Side-chain substitutions in a minibinder against a bacteriocin immunity protein

The target was a bacterial bacteriocin immunity protein, possibly a single domain of it. Its binding site was a mostly helical surface bordered by a proline-containing loop.

Target sequence: MTVITKKDEKIAAAAAALGENFSPDEFVEKFKELHPKDWEKIERSFRKHERDTKPGKSHPMPEPSQYIKNALHVWAGKRK

Starting binder, 70 residues: QHHHFDTAEDRAEYEAQKQDDIEMVQPMYDTMRKQGAANHPEIARQYQVYVRYWRGDPEFMAVVRRLEAQ

Predicted starting complex, target first:
């Protein structure tokens, strides 16, 4: 299951809605507001990884807010 | 009644997740190389998580090796 389709487009839309000078936490809240279905997919993916990963093992899916912060950072880096 | 994926659907999901992670890992590495891993500790940590998870997958690791060799 793909976590987010059209990821760069959706990140760009949330960043545009905030304008300049926003915190990562503000970005997460805006993303949840604009893309609630994608947020649900991220949470579902995280819960699936938590369920399927044995105690003491790790998995690649970060907490949902951190997933979005990482995507923002990657997107901003690509623009520079 | 439980809904479960057949082998073709499971393979498609595995491949889609791998390609998404490949797309993320490349600019993460580029950010670390150009701007310094110490300046982006959250990115550096997530990069290592991806590498550890996918270390048994030859396609993913070929991408990682190519990134690290440049």

All structures and outcomes described here were computed, and none was measured.

In the starting model, the binder's first helix laid Met24, Pro27 and Met28 against the target surface around Asn70 and Val74. Binder His40 and Ile43 met target His73, while Gln46, Val49, Tyr50 and Tyr53 of the binder's second helix lined the target loop around Pro60. Each variant was made from, and compared with, the working design, meaning the best one so far.

Glu13Phe/Glu42Asn/Gln46Leu was computed to be unfavorable. The binder's glutamates had only grazed target Met1 and Gln66, but its Gln46 had hydrogen-bonded to the backbone of target Pro60, which a leucine side chain cannot do. The variant could not be placed reliably, so the cause remained uncertain.

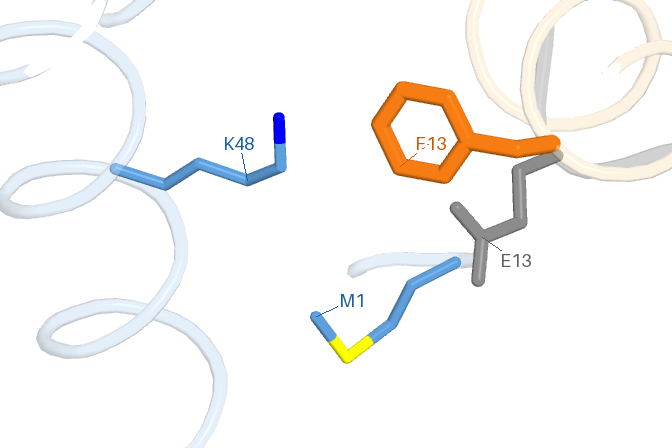
Glu13Phe is overlaid on the earlier pose near target Met1 and Lys48, with the old side chain gray, the new one orange and target residues blue. Here and below, any dashes link polar atoms that lie close in one sampled model; some don't hold up in repeat predictions, and the text doesn't count them.

Thr31Ile improved predicted binding. Threonine had merely brushed target His73, whereas isoleucine packed against target Val74 and Gly77, a nonpolar patch that probably suited it. The binder also shifted: its Asp10 formed a salt bridge with target Lys48, its Asp20 met target Tyr67, and its Gln35 hydrogen-bonded to the Gly77 backbone, while its Gln46 and Val49 lost their loop contacts. This became the working design.

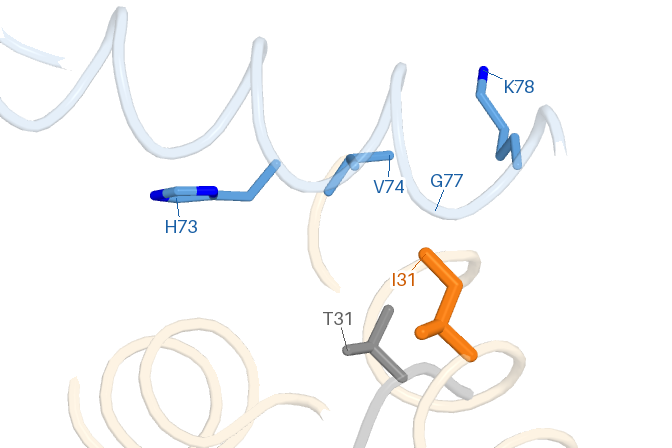
Thr31Ile is shown with target His73, Val74, Gly77 and Lys78.

Predicted binding was greatly reduced by Gln17Phe/Ile43Leu/Gln46Arg. Binder Gln17 had rested on target His49 and Met61, binder Ile43 on target His73, and binder Gln46 had hydrogen-bonded to target Asn70. With all these sites altered and no dependable pose, no single substitution could be blamed.

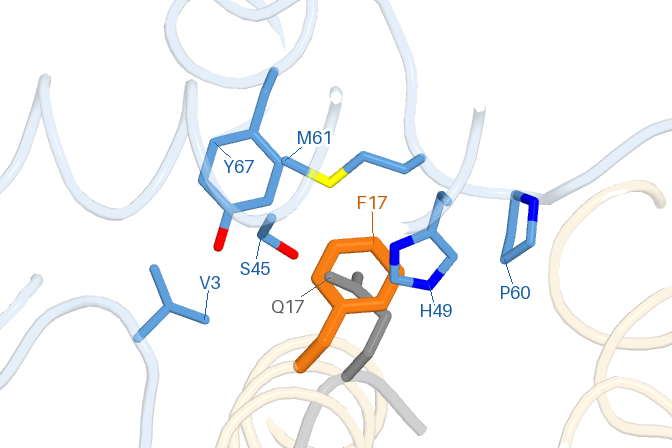
Gln17Phe is shown among target residues including His49, Met61 and Tyr67.

Glu13Asp/Glu23Thr/Ile31Met reduced predicted binding. The binder's shorter Asp13 scarcely reached target Lys48, and its Met31 kept target Gly77 but lost Val74. Position 23 stayed marginal. Either loss of packing may have contributed.

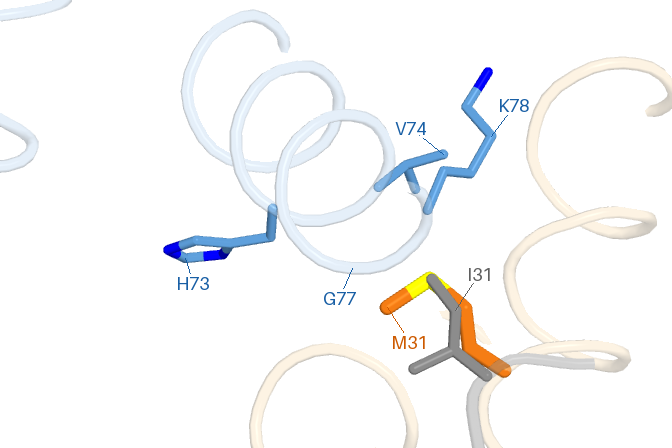
Ile31Met is shown beside target Val74 and Gly77.

Ile31Leu was computed to be unfavorable. Leucine still covered target Val74 and Gly77, and binder Tyr53 even gained a hydrogen bond to target His49, so the contacts did not explain the result. Isoleucine's branching near the backbone may simply have fitted better.

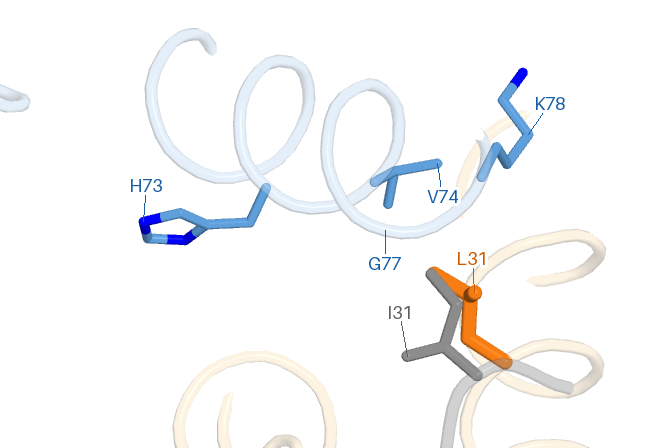
Ile31Leu is shown with target His73, Val74, Gly77 and Lys78.

With Ala16Tyr, predicted binding was reduced. Alanine had lain at the edge of target Met1, and the large ring only skimmed target Thr2 and Val3. Despite gains elsewhere, binder Met28 lost target Asn70, and binder Glu42 lost target Gln66 and His73, suggesting an unhelpful rearrangement.

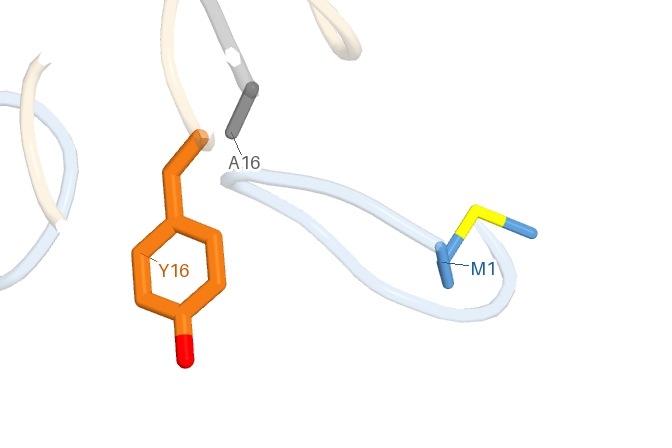
Ala16Tyr is shown near target Met1.

Ile31Leu/Asn39Gln/Arg45Gln was computed to be strongly unfavorable. Binder positions 31 and 28 both lost target Val74, and binder Glu42 left target His73. Positions 39 and 45 had little or no target contact before or after, so any harm they added was probably indirect.

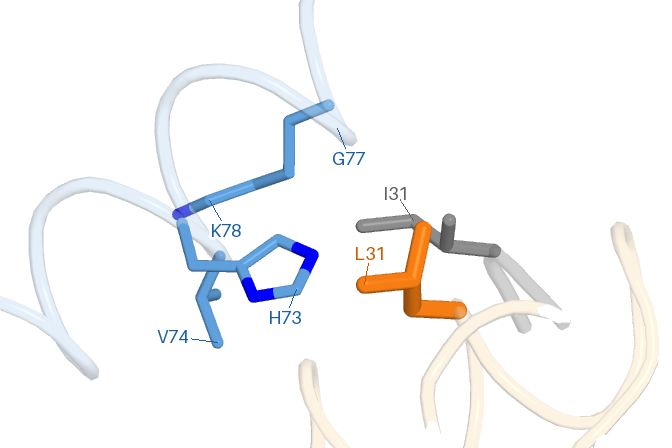
Ile31Leu in this variant is shown near target Val74 and Gly77.

Asp20Trp reduced predicted binding. The aspartate had formed a salt bridge with target Lys7 and a hydrogen bond with target Tyr67. Tryptophan packed against both and made a backbone hydrogen bond to Lys7 as the pose shifted. The bulk and new contacts apparently did not make up for a well-placed negative charge.

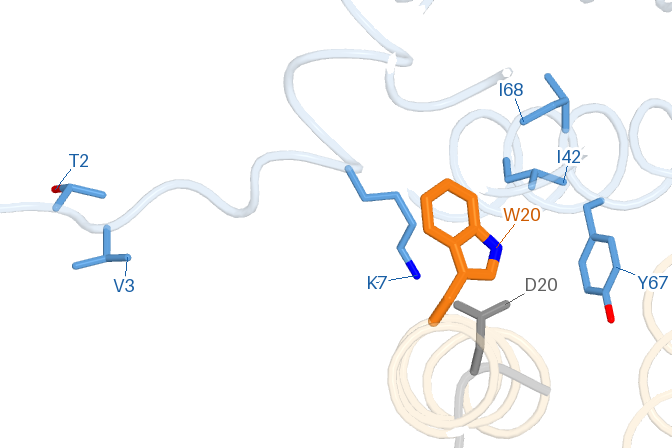
Asp20Trp is shown among target residues including Val3, Lys7 and Tyr67.

Pro27Glu was computed to be favorable. Glutamate kept the contact with target Val74 and added a salt bridge to target Lys78, although it lay near the like charge of target Asp8. The gain could have come from the bridge or from removing a proline, which tends to strain a helix. The substitution was carried forward.

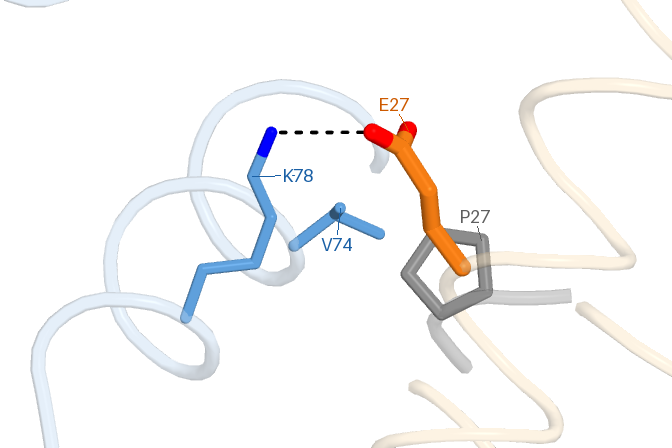
Pro27Glu is shown with target Val74 and Lys78.

Predicted binding was reduced by Gln46Asn. The shorter amide still hydrogen-bonded to target Asn70 but no longer reached target Gln66, which also lost its hydrogen bond with binder Glu42. Glutamine's extra length seemed useful for spanning this site.

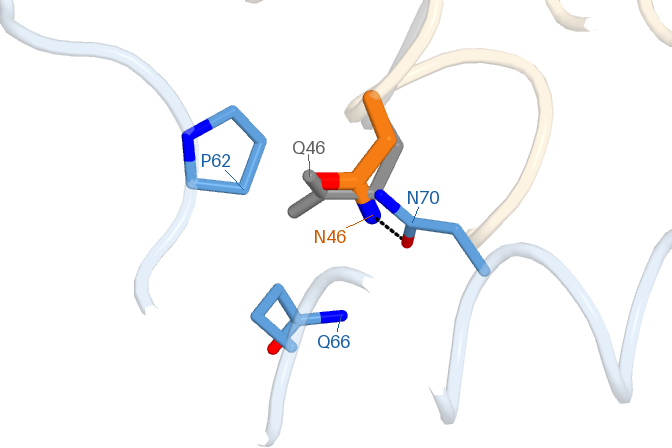
Gln46Asn is shown with target Pro62, Gln66 and Asn70.

Ile43Ala greatly reduced predicted binding. Alanine still touched target His73, but neighboring binder Glu42 no longer did. A methyl group probably covered the histidine ring too thinly, and it may also have given the binder's helices less support.

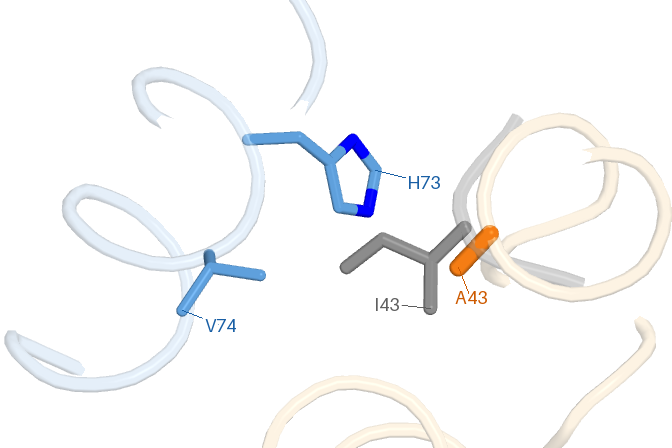
Ile43Ala is shown beside target His73 and Val74.

Ala38Glu left predicted binding essentially unchanged. Neither side chain made a lasting target contact from this binder loop, which likely explained the tolerance. The working design kept alanine.

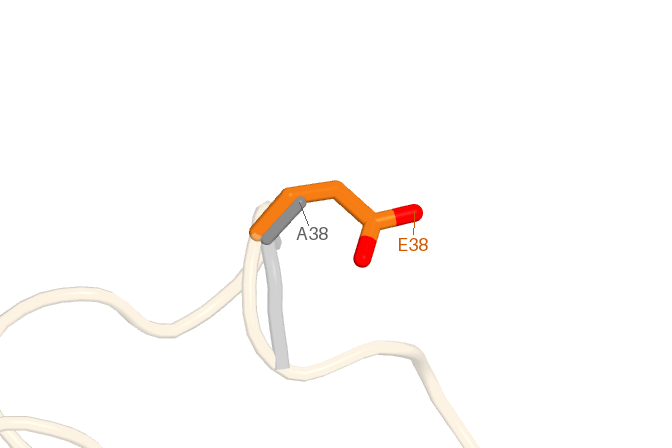
Ala38Glu is shown with no target residue close enough to draw.

Tyr14Arg/Glu23Gln/Tyr50Trp was computed to be highly unfavorable. Binder position 14 lost a faint contact with target His49, and position 23 remained peripheral. At position 50, tryptophan traded tyrosine's hydrogen bond to target Asn70 for one to the target Pro60 backbone. Binder Met24 lost target Tyr67 and Ala71, so new loop contacts may have come at the expense of central packing.

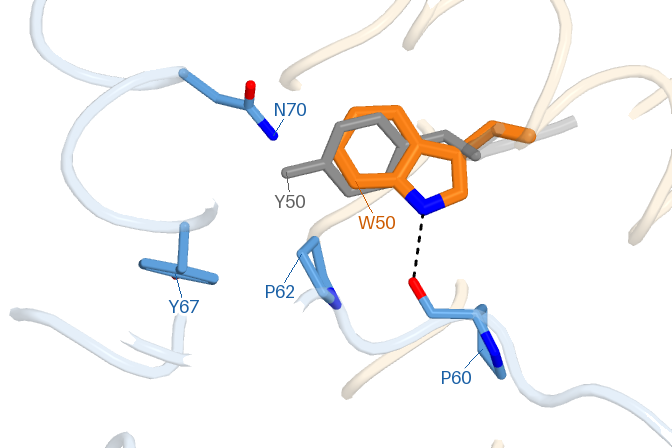
Tyr50Trp is shown with target Pro60, Pro62, Tyr67 and Asn70.

With Glu13Gln/Ile31Met/Gln46Asn, predicted binding was sharply reduced. Binder position 13 gave up salt bridges to target Arg44 and Lys48 for only glancing contacts. The binder's Met31 touched target His73 and Val74 but not Gly77, and its Asn46 again missed target Gln66. Gln46Asn had been unfavorable alone, and the other changes presumably compounded it.

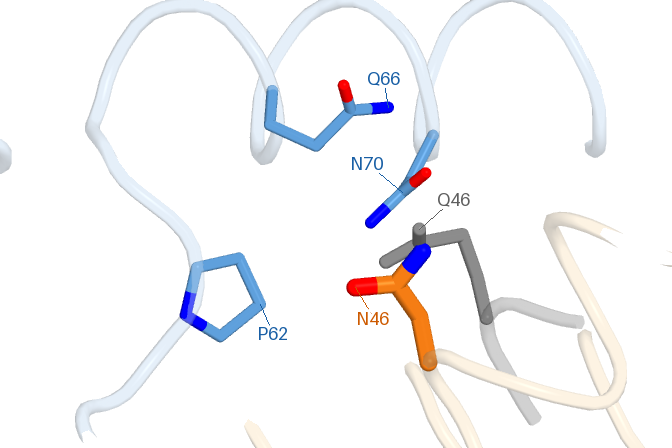
Gln46Asn in this variant is shown near target Pro62, Gln66 and Asn70.

Asp10Glu/Glu23Leu/Met28Arg greatly reduced predicted binding. Binder Asp10 had paired with target Lys48, binder Glu23 had hardly met target Thr2, and binder Met28 had covered target Asn70 and Val74. Putting arginine's charge against that valine was a plausible problem, but no trustworthy pose emerged to check it.

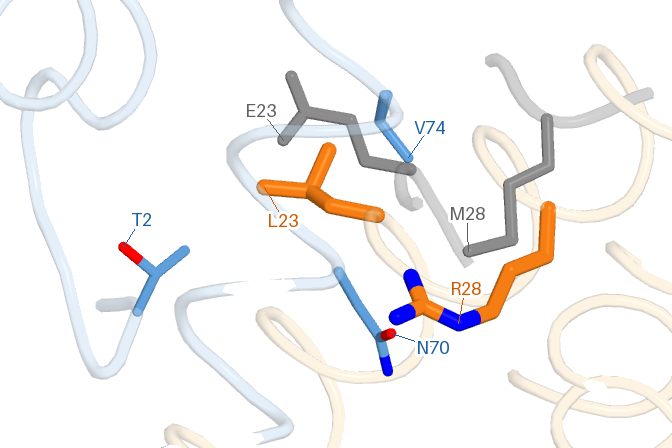
Met28Arg and Glu23Leu are shown with target Thr2, Asn70 and Val74.

Asp20Asn/Glu27Tyr/Met28Ser was computed to be strongly unfavorable. It removed the binder charges beside target Tyr67 and Lys78 and shortened the side chain lying across target Asn70 and Val74. Any of these could have mattered, and the variant's placement was too uncertain to interpret.

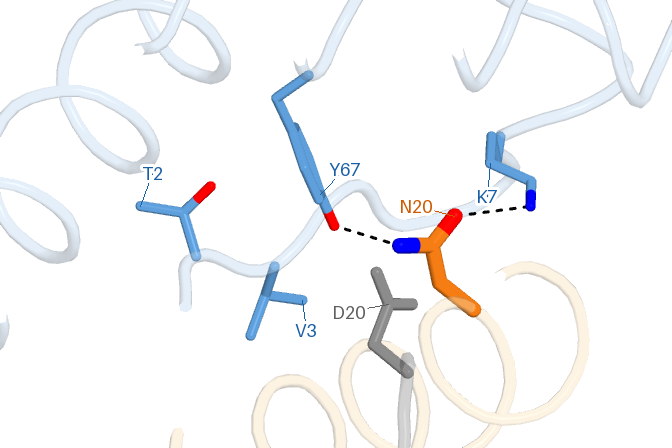
Asp20Asn is shown with target Thr2, Val3, Lys7 and Tyr67.

Glu13Met/Glu27Ser/Tyr53Gly greatly improved predicted binding. Binder Met13 replaced salt bridges with packing against target Met1, Val3, Lys41 and Ser45. Nearby, binder Ala12 and Ala16 settled on target Met1, and binder Tyr14 on target Met61. The binder's Ser27 kept target Val74 without the Lys78 bridge, while its Gly53 gave up nearly all of tyrosine's contacts with target His49, Pro60 and Met61. Closer packing along the first helix plausibly outweighed these losses, though no substitution was tested alone. All three entered the working design.

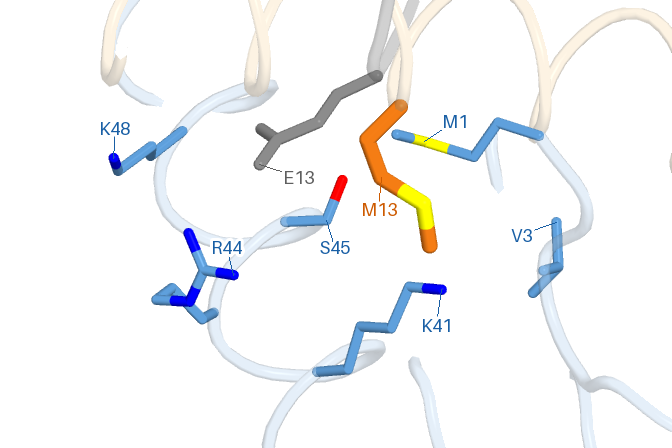
Glu13Met is shown with target Met1, Val3, Lys41, Arg44, Ser45 and Lys48.

Asp10Arg was computed to be unfavorable. Reversing the charge moved the salt bridge from target Lys48 to target Asp52. Binder Ala12 and Met13 lost target Met1, and Met13 also lost target Val3, so the new pairing may have drawn the helix away from the target's N-terminus.

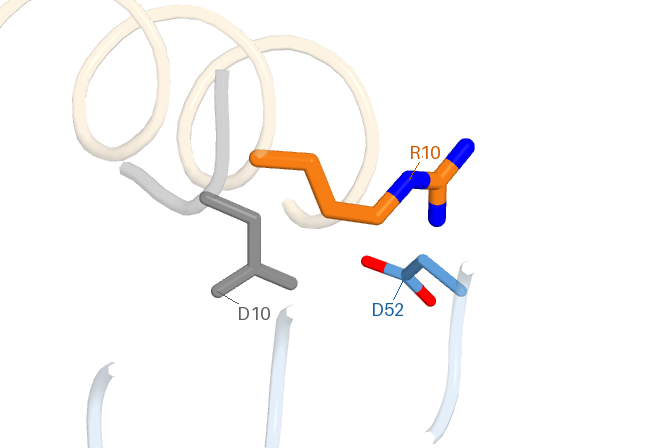
Asp10Arg is shown near target Asp52, with the old binder overlaid on the new pose.

Predicted binding was greatly reduced by Ala12Phe. Phenylalanine still lay against target Met1, but binder Met13 lost target Met1, Val3 and Lys41. The ring probably acted as a wedge where alanine had allowed a close approach.

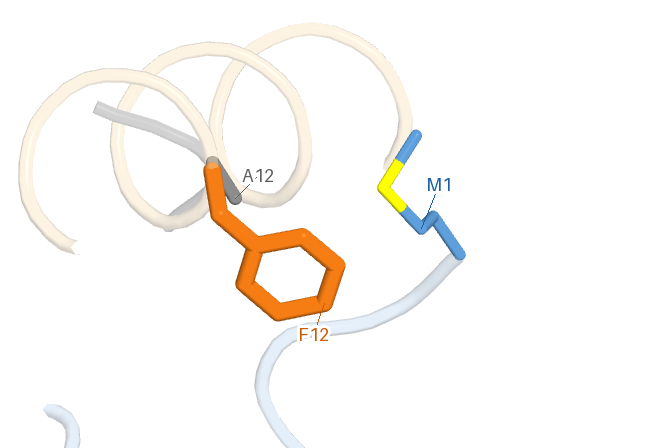
Ala12Phe is shown beside target Met1.

The best design overall carried Glu13Met/Pro27Ser/Thr31Ile/Tyr53Gly relative to the start. Its predicted binding was greatly improved, and its interface was modelled with confidence.

Final binder sequence: QHHHFDTAEDRAMYEAQKQDDIEMVQSMYDIMRKQGAANHPEIARQYQVYVRGWRGDPEFMAVVRRLEAQ

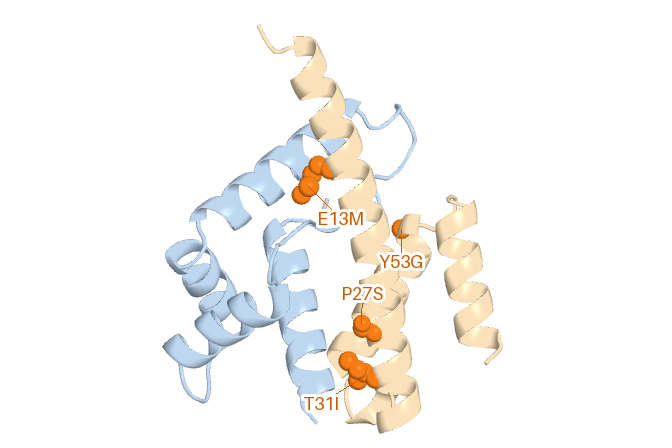
The final complex is shown with the target pale blue, the binder pale orange and the side chains that differ from the start as orange spheres.

Against this target, the predictions favored a first helix with close nonpolar packing at both ends. Near the target's N-terminus, that meant binder Met13 flanked by small alanines at 12 and 16. Around target Val74, it meant binder Met24, Met28 and Ile31, with isoleucine preferred to threonine or leucine. Aspartates at binder positions 10 and 20 matched target Lys48 and Lys7, and designs with glutamate or serine at 27 fared better than those with proline.

On the binder's second helix, the predictions favored the bulk of Ile43 against target His73 and the reach of Gln46 across target Gln66 and Asn70. Binder Tyr50 and Trp54 covered the target loop in the best design, which needed no large side chain at 53. The changes to avoid, according to the models, were aromatic rings at binder positions 12, 16 and 20, arginine at 10, and shorter side chains at 43 and 46.